Q: The target is the methyltransferase small domain-containing protein from the Terrabacteria group, and the binder is a 65-residue minibinder.
Target sequence: MTTDRGVFSHGKLDTGTALLLNQAPPPPATGHLADIGCGTGAIALTLAQRSPQATVWAIDVNQRARELTHANAERLGLTNITVAAPDDVPDTVTFSAIWSNPPIRIGKSALHELLTTWLTRLDGTAILVVQKHLGSDSLQRWLISQGYPTDRLTSRAGYRLFEVTAAR
Starting binder sequence: MTEEEIKRKVEEVAEFLKGNETLRVYEKDGRLYAYDVKEKKVLAHWDLALMPVIEIKIHILQLIN

The predicted pose of the binder on its target:
């Protein structure tokens, strides 16, 4: 995969995640930032590095994913990351940014529920990456129908990158 | 970017990988390559002028985790 930031990889790096990290605008410098479905932490770790004065929430239901993200953060010396299960994020936290490569294969209904859970807590901009052939057009229409202005930042290598603005 | 800056970035990534049994890095023409000695192929490469070392390390962790 080739990107504007000069990255090329074969097979092991998630193409959607790479597209997001290479094309997303700079994250907010401060506040709370979230990576929903953090996996091994690529998005969360990058948010933490790019916004060292922000608090980054690396959120995943999977305990192994959270353990890996925590270990990776420690190995990199990144201290502004909180790794959490969804229920452990205090209800008072709102996010200046949400970056996510969501698990679109959980099904449409589950994906909508997941996005509603976190986008209702957004006070800023979310960046989402999804595969084009897995219903990206219908997802964009659904987000707009829920009151979230949604623009396509780019499409590349079978993926779309959406910029989602908090509901007013 | 100077040849000394390139050498420093390469050395930092190589040190980060010290002790890893499968992944090796080398530089060619301002790009850093990650080579898998078991699969005998390049897994990724990065433009050293565009990529901060810490972001290269983040990507490497995805390759080895």
């Amino acid at each position: 995969m080739t990107t504007d930031r000069g990255v090329f990889s074969h097979g092991k790096l998630d193409t959607g995640t790479a597209l997001l990290l290479n094309q997303a605008p700079p994250p907010p410098a401060t506040g709370h930032l979230a990576d929903i479905g953090c996996g091994t932490g690529a998005i969360a770790l990058t948010l933490a590095q790019r916004s060292p004065q922000a608090t980054v929430w690396a959120i995943d239901v999977n305990q192994r994913a959270r353990e890996l993200t925590h270990a990776n953060a420690e190995r990199l010396g990144l201290t502004n990351i909180t790794v959490a299960a969804p229920d452990d994020v205090p209800d008072t936290v709102t996010f200046s940014a949400i970056w996510s490569n969501p698990p679109i294969r959980i099904g449409k209904s589950a994906l909508h529920e997941l996005l509603t859970t976190w986008l209702t807590r957004l006070d800023g901009t979310a960046i989402l990456v999804v595969q084009k052939h897995l219903g990206s057009d219908s997802l964009q229409r659904w987000l707009i129908s829920q009151g979230y202005p949604t623009d396509r930042l780019t499409s590349r290598a079978g993926y779309r990158l959406f910029e989602v603005t908090a509901a007013r | 970017m100077t040849e000394e800056e390139i050498k420093r970035k390469v050395e930092e990534v190589a040190e980060f990988l010290k002790g890893n049994e499968t992944l090796r890095v080398y530089e060619k023409d301002g790009r850093l390559y990650a080579y898998d000695v078991k699969e005998k192929k390049v897994l990724a490469h990065w433009d050293l002028a565009l990529m901060p070392v810490i972001e290269i390390k983040i990507h490497i962790l995805q390759l080895i985790n």
Structures and outcomes here are all computed, not measured, so experiments could show different effects on binding. Step 1 is R31F, in the binder's second strand. What does Arg31 do, and does Phe serve as well?

A: Arg31's side chain hydrogen-bonds to the backbone of the target's Gly6. With Phe there, the prediction comes out level, so Arg stays in the running best. Phe31 rests against the target's Phe8 instead. Probably one aromatic contact roughly makes up for the lost hydrogen bond, though small shifts in the neighbouring strand also play in.

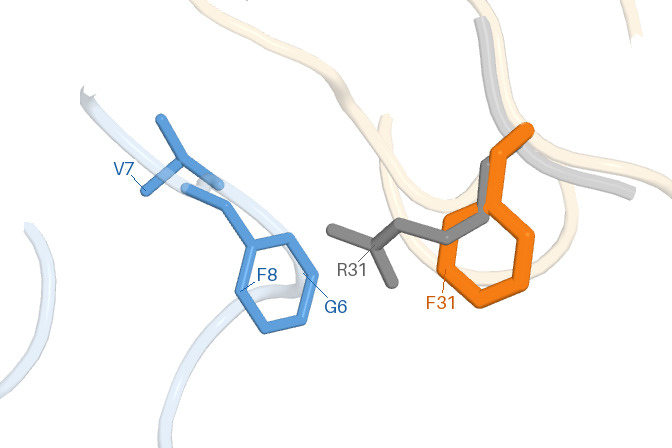
Close-up of R31F, with the old side chain in gray, the new one in orange and the target's Gly6, Val7 and Phe8 in blue. Dashes in these pictures mark polar contacts in a single prediction; some don't hold up in repeat predictions, and the text doesn't count them.

Q: Step 2 is L63D, near the end of the binder's second helix. What is Leu63 touching?

A: It sits against Lys12 and Leu13 of the target. The replacement comes out behind in the prediction, and Leu63 stays. Asp63 does hydrogen-bond to the backbone of Lys12, but its contact with Leu13 is gone. A likely reason is that a small charged group is a poor partner for a greasy leucine.

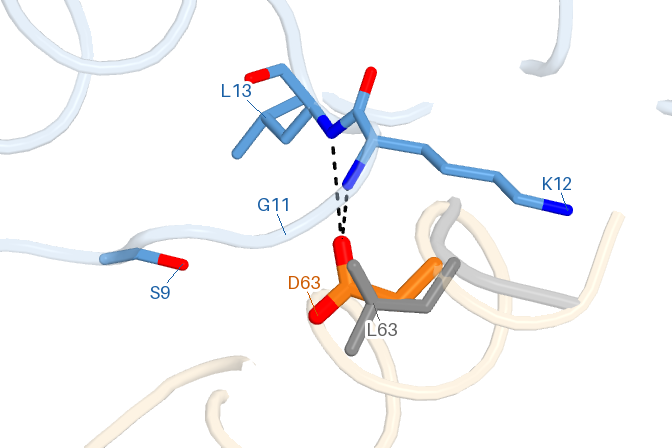
Close-up of L63D, with the target's Ser9, Gly11, Lys12 and Leu13.

Q: Step 3 pairs H45D, in the third strand, with N65E, at the chain's end. What is at stake?

A: His45 pairs backbone to backbone with the target's Phe8 and also lies against it, while Asn65 hydrogen-bonds to Asn72. With both replacements the modelled interaction gets far weaker, so neither is kept. The binder settles in a different pose, where Asp45 has no lasting contact and Glu65 only grazes Arg75. Asp is a poor match for Phe8's aromatic face, which may contribute, but the two changes can't be separated.

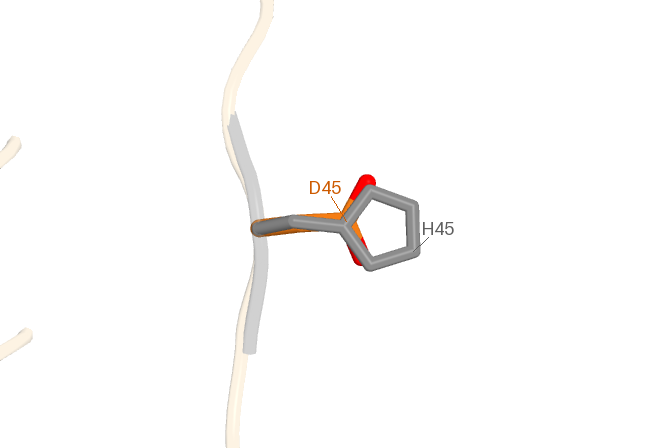
Close-up of H45D, with the old binder laid onto the new pose and no target residue close enough to be drawn.

Q: Step 4 makes three replacements: M51L in the loop before the second helix, L63I in that helix, and N65Q. What do the old residues hold?

A: Met51 touches Arg5 and Val7, Leu63 touches Lys12 and Leu13, and Asn65 hydrogen-bonds to Asn72. Together the replacements come out ahead in the prediction, so all three join the running best. Leu51 now meets Gly6 and Val7, Ile63 keeps Lys12, and Gln65 keeps its hydrogen bond while also reaching Leu68. Gln's extra length plausibly helps there, but the credit belongs to the set.

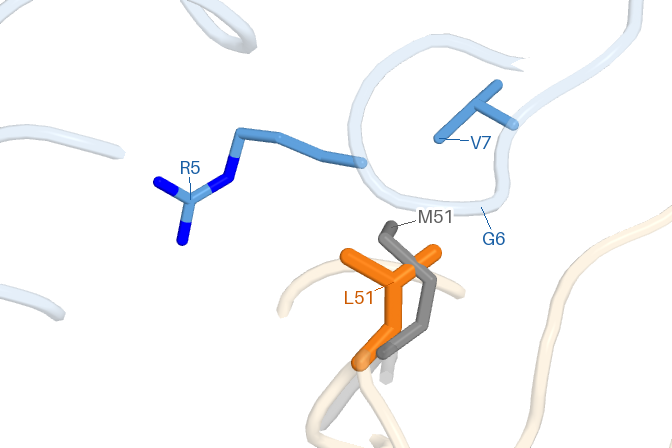
Close-up of M51L, with the target's Arg5, Gly6 and Val7.

Q: Step 5 combines R31Y with K57A and I58P, the last two in the second helix. What do those positions do now?

A: Arg31 makes only light contact with Gly6, Val7 and Phe8. Lys57 lies along Leu76, and Ile58 fills in against Ala42, Leu45 and Thr46. The trio falls far behind in the prediction and is dropped. The model finds no binding pose it trusts, so there are no new contacts to read. Proline tends to disrupt helices, which makes I58P a plausible culprit, though not an isolated one.

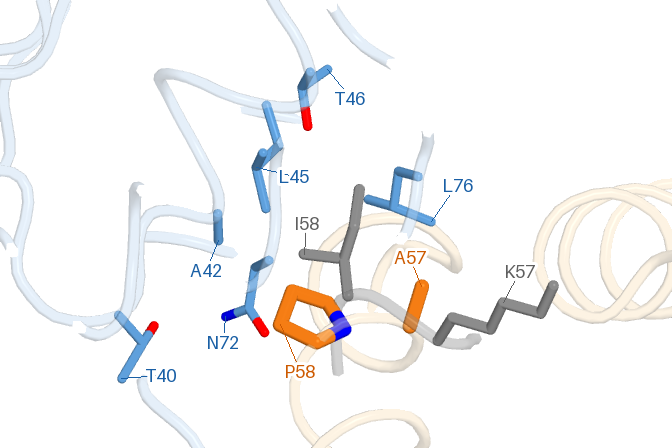
Close-up of I58P and K57A, with the target's Thr40, Ala42, Leu45, Thr46, Asn72 and Leu76.

Q: Step 6 is E55D with Q62K, both in the second helix. What would change?

A: Glu55 forms a salt bridge with the target's Arg50 and touches Gln49; Gln62 sits against Leu13 and Ala42. The modelled interaction becomes far weaker, and the running best is unchanged. Again no reliable pose emerges. Lys62 would bring a charge to a largely nonpolar spot, which may hurt, but the pair can't be untangled here.

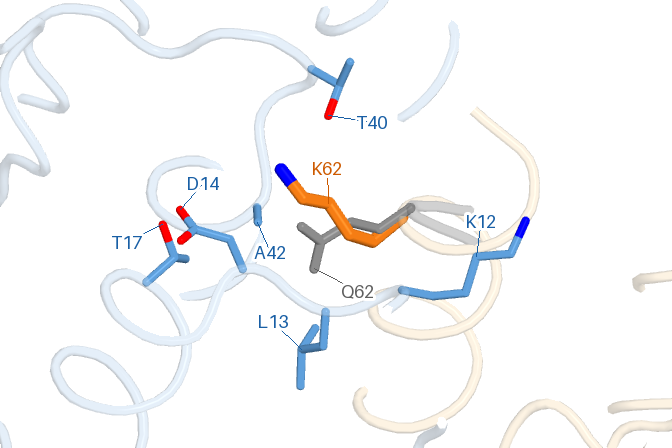
Close-up of Q62K, with the target's Lys12, Leu13, Asp14, Thr17, Thr40 and Ala42.

Q: Step 7 is L61D alone. Leu61 is in the same helix, near a target arginine. Could an acid do well there?

A: Leu61 covers Asn72, Arg75 and Leu76. Asp61 does gain a salt bridge with Arg75, yet the design comes out far behind, and Leu61 stays. Contact with Asn72 and Leu76 disappears, and nearby Ile58 and Gln65 lose some of theirs. It seems one charge pair can't repay the lost nonpolar cover.

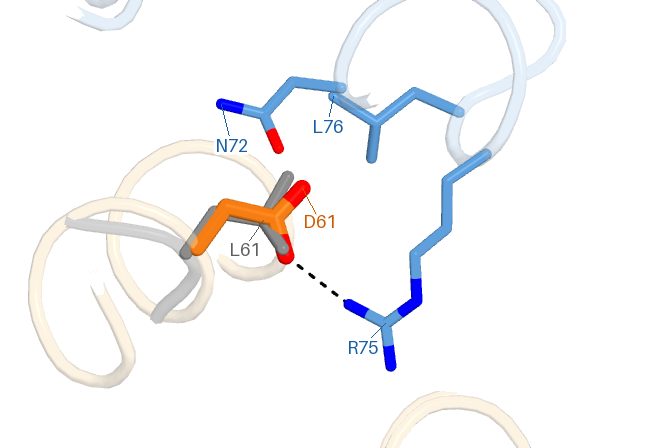
Close-up of L61D, with the target's Asn72, Arg75 and Leu76.

Q: Step 8 moves to the first helix with F16Q. What does Phe16 contribute?

A: Its ring lies on Arg75 and Leu76, and its backbone hydrogen-bonds to Arg75. Replacing it leaves the modelled interaction much weaker, so Phe16 remains. Gln16 keeps no steady contact with the target. Most likely, a polar chain without an aromatic ring can't cover this patch.

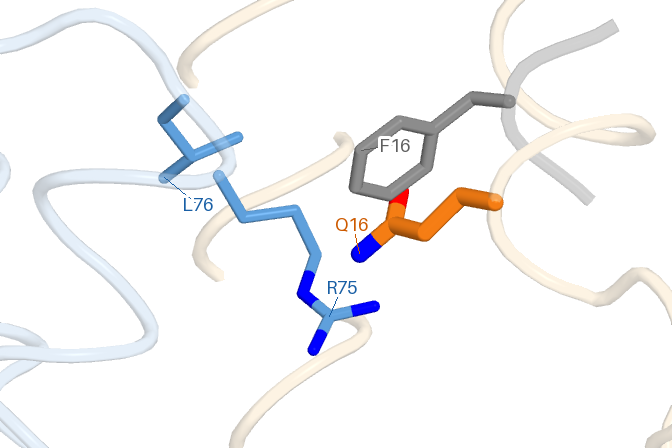
Close-up of F16Q, with the target's Arg75 and Leu76.

Q: Step 9 is I54H, at the start of the second helix. What does Ile54 meet?

A: Gln49 and Leu78. The prediction puts His54 far behind, and Ile54 is retained. His54 still touches Gln49 but no longer Leu78, which suggests that the more polar ring suits that leucine poorly.

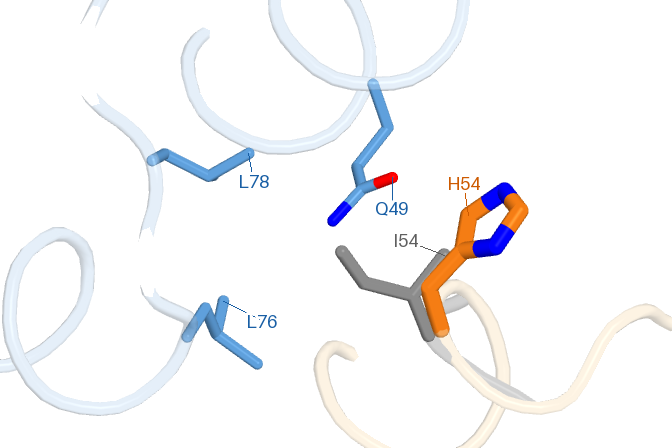
Close-up of I54H, with the target's Gln49, Leu76 and Leu78.

Q: Step 10 joins F16H, R31K and I58D. What are the old contacts?

A: Phe16 still covers Arg75 and Leu76, Arg31 is only lightly engaged near Gly6, Val7 and Phe8, and Ile58 is set among Ala42, Leu45 and Thr46. The three together come out far behind and are discarded. No trustworthy pose is found. Asp58 would put a charge against nonpolar Ala42 and Leu45, a likely problem, but blame can't be divided among the three.

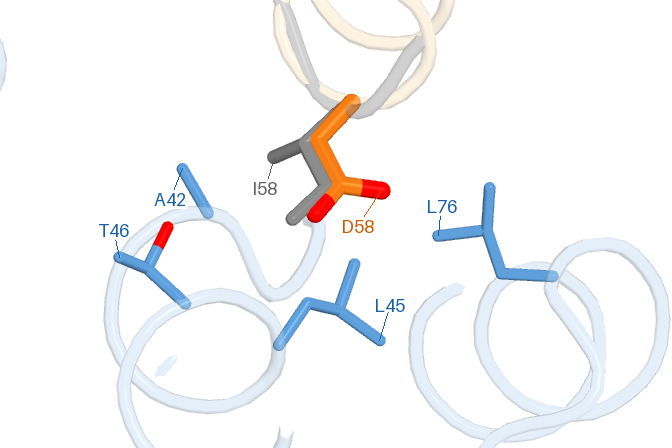
Close-up of I58D, laid onto the earlier design's pose, with the target's Ala42, Leu45, Thr46 and Leu76.

Q: Step 11 is L43D, in the third strand, with E55D again. What does Leu43 do?

A: It pairs through its backbone with His10 and lies on Lys12; Glu55 still bridges to Arg50. This time the prediction is about even, and the running best stands. Asp43 keeps both of Leu43's contacts, while Asp55 loses the salt bridge and only brushes Gln49. Elsewhere, the binder's Glu39 gains a salt bridge with Lys12, which may offset that loss.

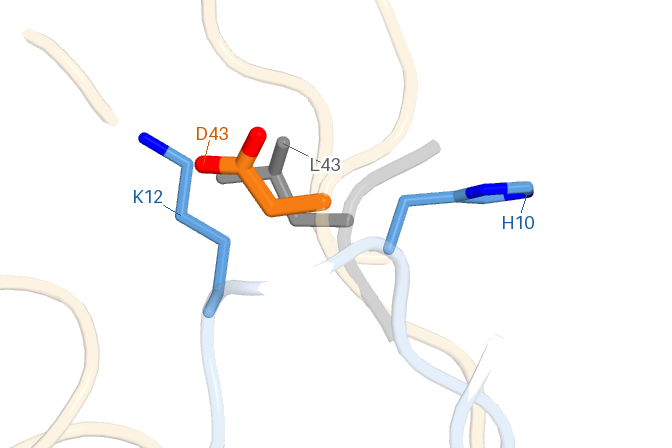
Close-up of L43D, with the target's His10 and Lys12.

Q: Step 12 tries L43Q with L51I. What is there to gain or lose?

A: Leu43 has the contacts just described, and Leu51 touches Gly6 and Val7. The modelled interaction gets stronger, so Gln43 and Ile51 are both carried forward. Both keep their predecessors' contacts. Around them, Glu39 bridges to Lys12, and His59 trades Val7 for a hydrogen bond to Ser9. A polar Gln may suit the spot beside charged Lys12, but the gain belongs to the pair.

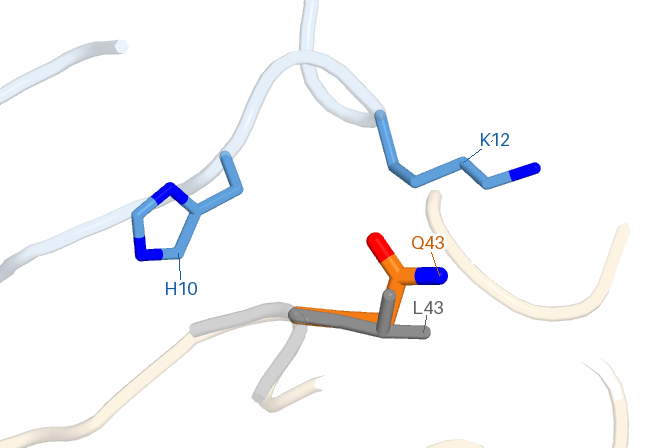
Close-up of L43Q, with the target's His10 and Lys12.

Q: Step 13 is H59L, in the second helix. His59 now has that hydrogen bond to Ser9, plus contact with Leu13. Is it worth giving up?

A: In the prediction, yes: Leu59 comes out ahead and enters the running best. It touches both Val7 and Leu13, a natural match of nonpolar side chains. Other contacts shift too: Asp36 gains a salt bridge with Lys12 and Gln43 a backbone pairing with Gly11, while Gln62 gives up Thr40 and Ala42.

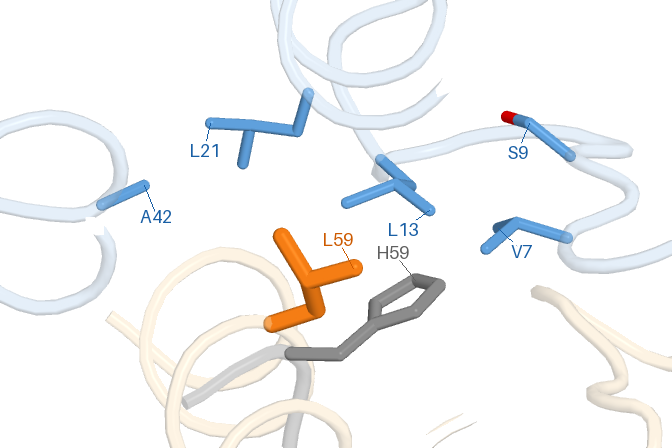
Close-up of H59L, with the target's Val7, Ser9, Leu13, Leu21 and Ala42.

Q: Step 14 is D36V, in the second strand. Does Asp36's new salt bridge with Lys12 matter?

A: The replacement falls far behind, and Asp36 is kept. The model gives no dependable pose for Val36. Valine can't pair with Lys12's charge, which fits the result, though one lost salt bridge may not explain so large a drop.

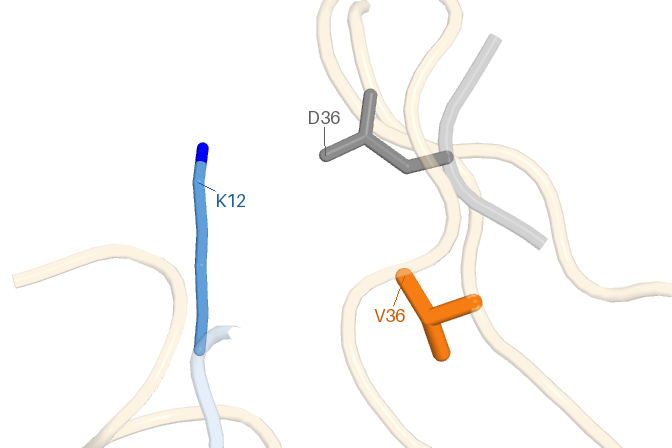
Close-up of D36V, laid onto the earlier design's pose, with the target's Lys12.

Q: Step 15 is K57V with L61A. What do these two cover?

A: Lys57 lies along Leu76, and Leu61 covers Asn72 and Leu76. The modelled interaction weakens greatly, and both old residues stay. No pose is credible enough to interpret. Ala61 is much smaller than Leu, so lost cover over Leu76 is a reasonable guess, with K57V's share unknown.

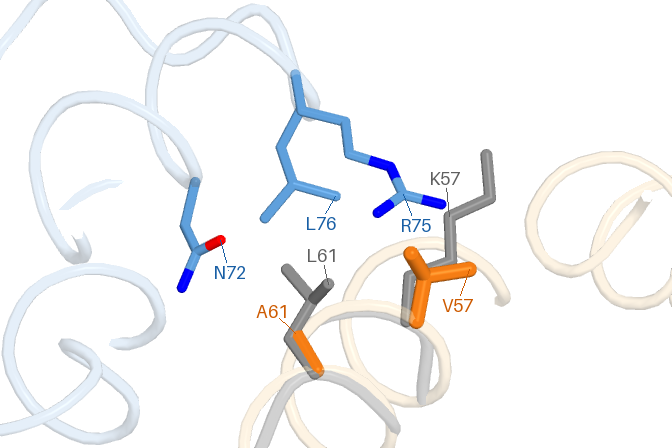
Close-up of L61A and K57V, laid onto the earlier design's pose, with the target's Asn72, Arg75 and Leu76.

Q: Step 16 brings R31A, E55K and L59I. What does each old residue hold?

A: Arg31's side chain hydrogen-bonds to the backbone of Arg5, Glu55 bridges to Arg50, and Leu59 touches Val7 and Leu13. The set comes out far behind, and none is adopted. Ala31 has no steady contact, Ile59 only skims its old partners, and Lys55 sits near Arg50. Two like charges there probably repel, but the other changes may cost something as well.

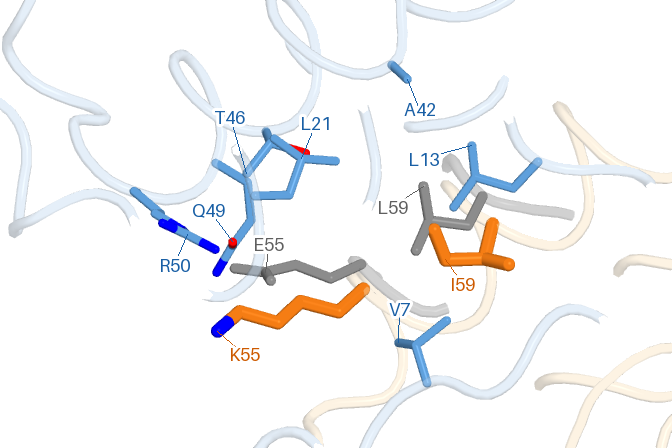
Close-up of E55K and L59I, with the target's Val7, Leu13, Leu21, Ala42, Thr46, Gln49 and Arg50.

Q: Step 17 is E55D by itself. Glu55 bridges to Arg50 and lies against it. Is the shorter acid enough?

A: The prediction places it far behind, so Glu55 stays. Asp55 keeps the salt bridge but not the closer packing, perhaps because it is shorter. Ile54 also loses Leu78, and Gln43 its pairing with Gly11. These changes only partly account for so large a drop.

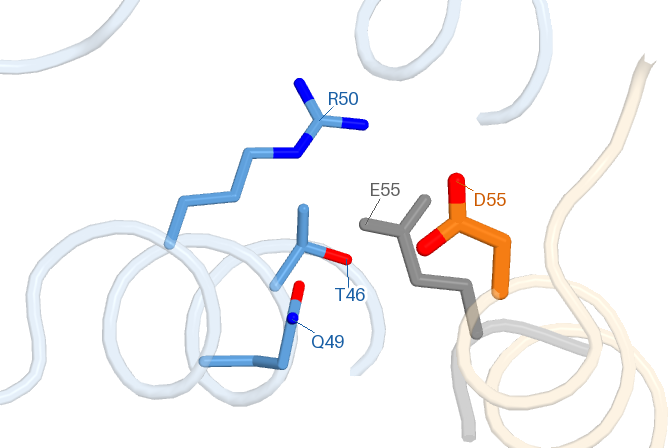
Close-up of E55D, with the target's Thr46, Gln49 and Arg50.

Q: Which design is best overall, then?

A: The one from step 13, predicted to be far better than the start. It carries Q43, I51, L59, I63 and Q65.
Final binder sequence: MTEEEIKRKVEEVAEFLKGNETLRVYEKDGRLYAYDVKEKKVQAHWDLALIPVIEIKILILQIIQ

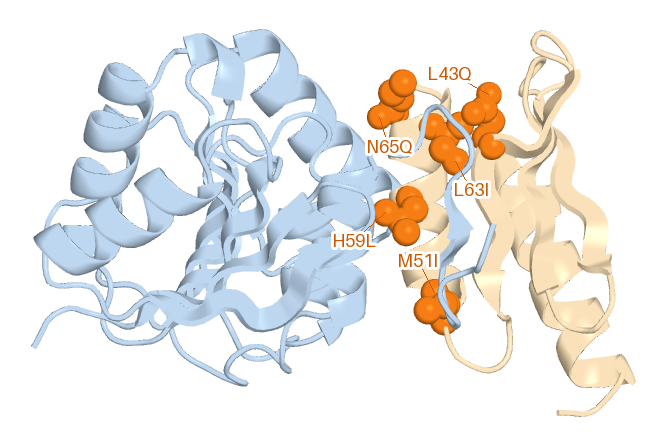
The whole final complex, with the target in pale blue, the binder in pale orange and the side chains that differ from the start as orange spheres.

Q: What does this target want from a binder?

A: The predictions favor a nonpolar face on the second helix. Ile54 and Leu61 meet Leu78 and Leu76, and polar or charged replacements there fared badly even alone. Ile58, set against Ala42 and Leu45, probably belongs with them, though it was only changed in groups. Position 59 favors Leu over His, facing Val7 and Leu13; Ile is unproven. Position 63 also favors a nonpolar side chain over Asp. From the first helix, Phe16 should keep its aromatic ring over Arg75 and Leu76.

Charge matters at particular points. Asp36 is favored opposite Lys12, and Glu55 opposite Arg50. Asp55 held level once, alongside L43D in an earlier design, but fell far behind alone in the best one, so Glu is the safer choice. A positive charge near Arg50 is best avoided.

The third strand pairs with the target's Gly6 to Gly11 stretch. There, position 43 tolerates polar side chains, while His45 is best left alone, with some doubt because it was changed only alongside position 65. At the chain's end, Gln65 looks useful for reaching Asn72 and Leu68. Position 31 is less clear: Phe matched Arg, and the other options were tried only in failing groups. Above all, avoid trading nonpolar cover for a lone salt bridge, as L61D did.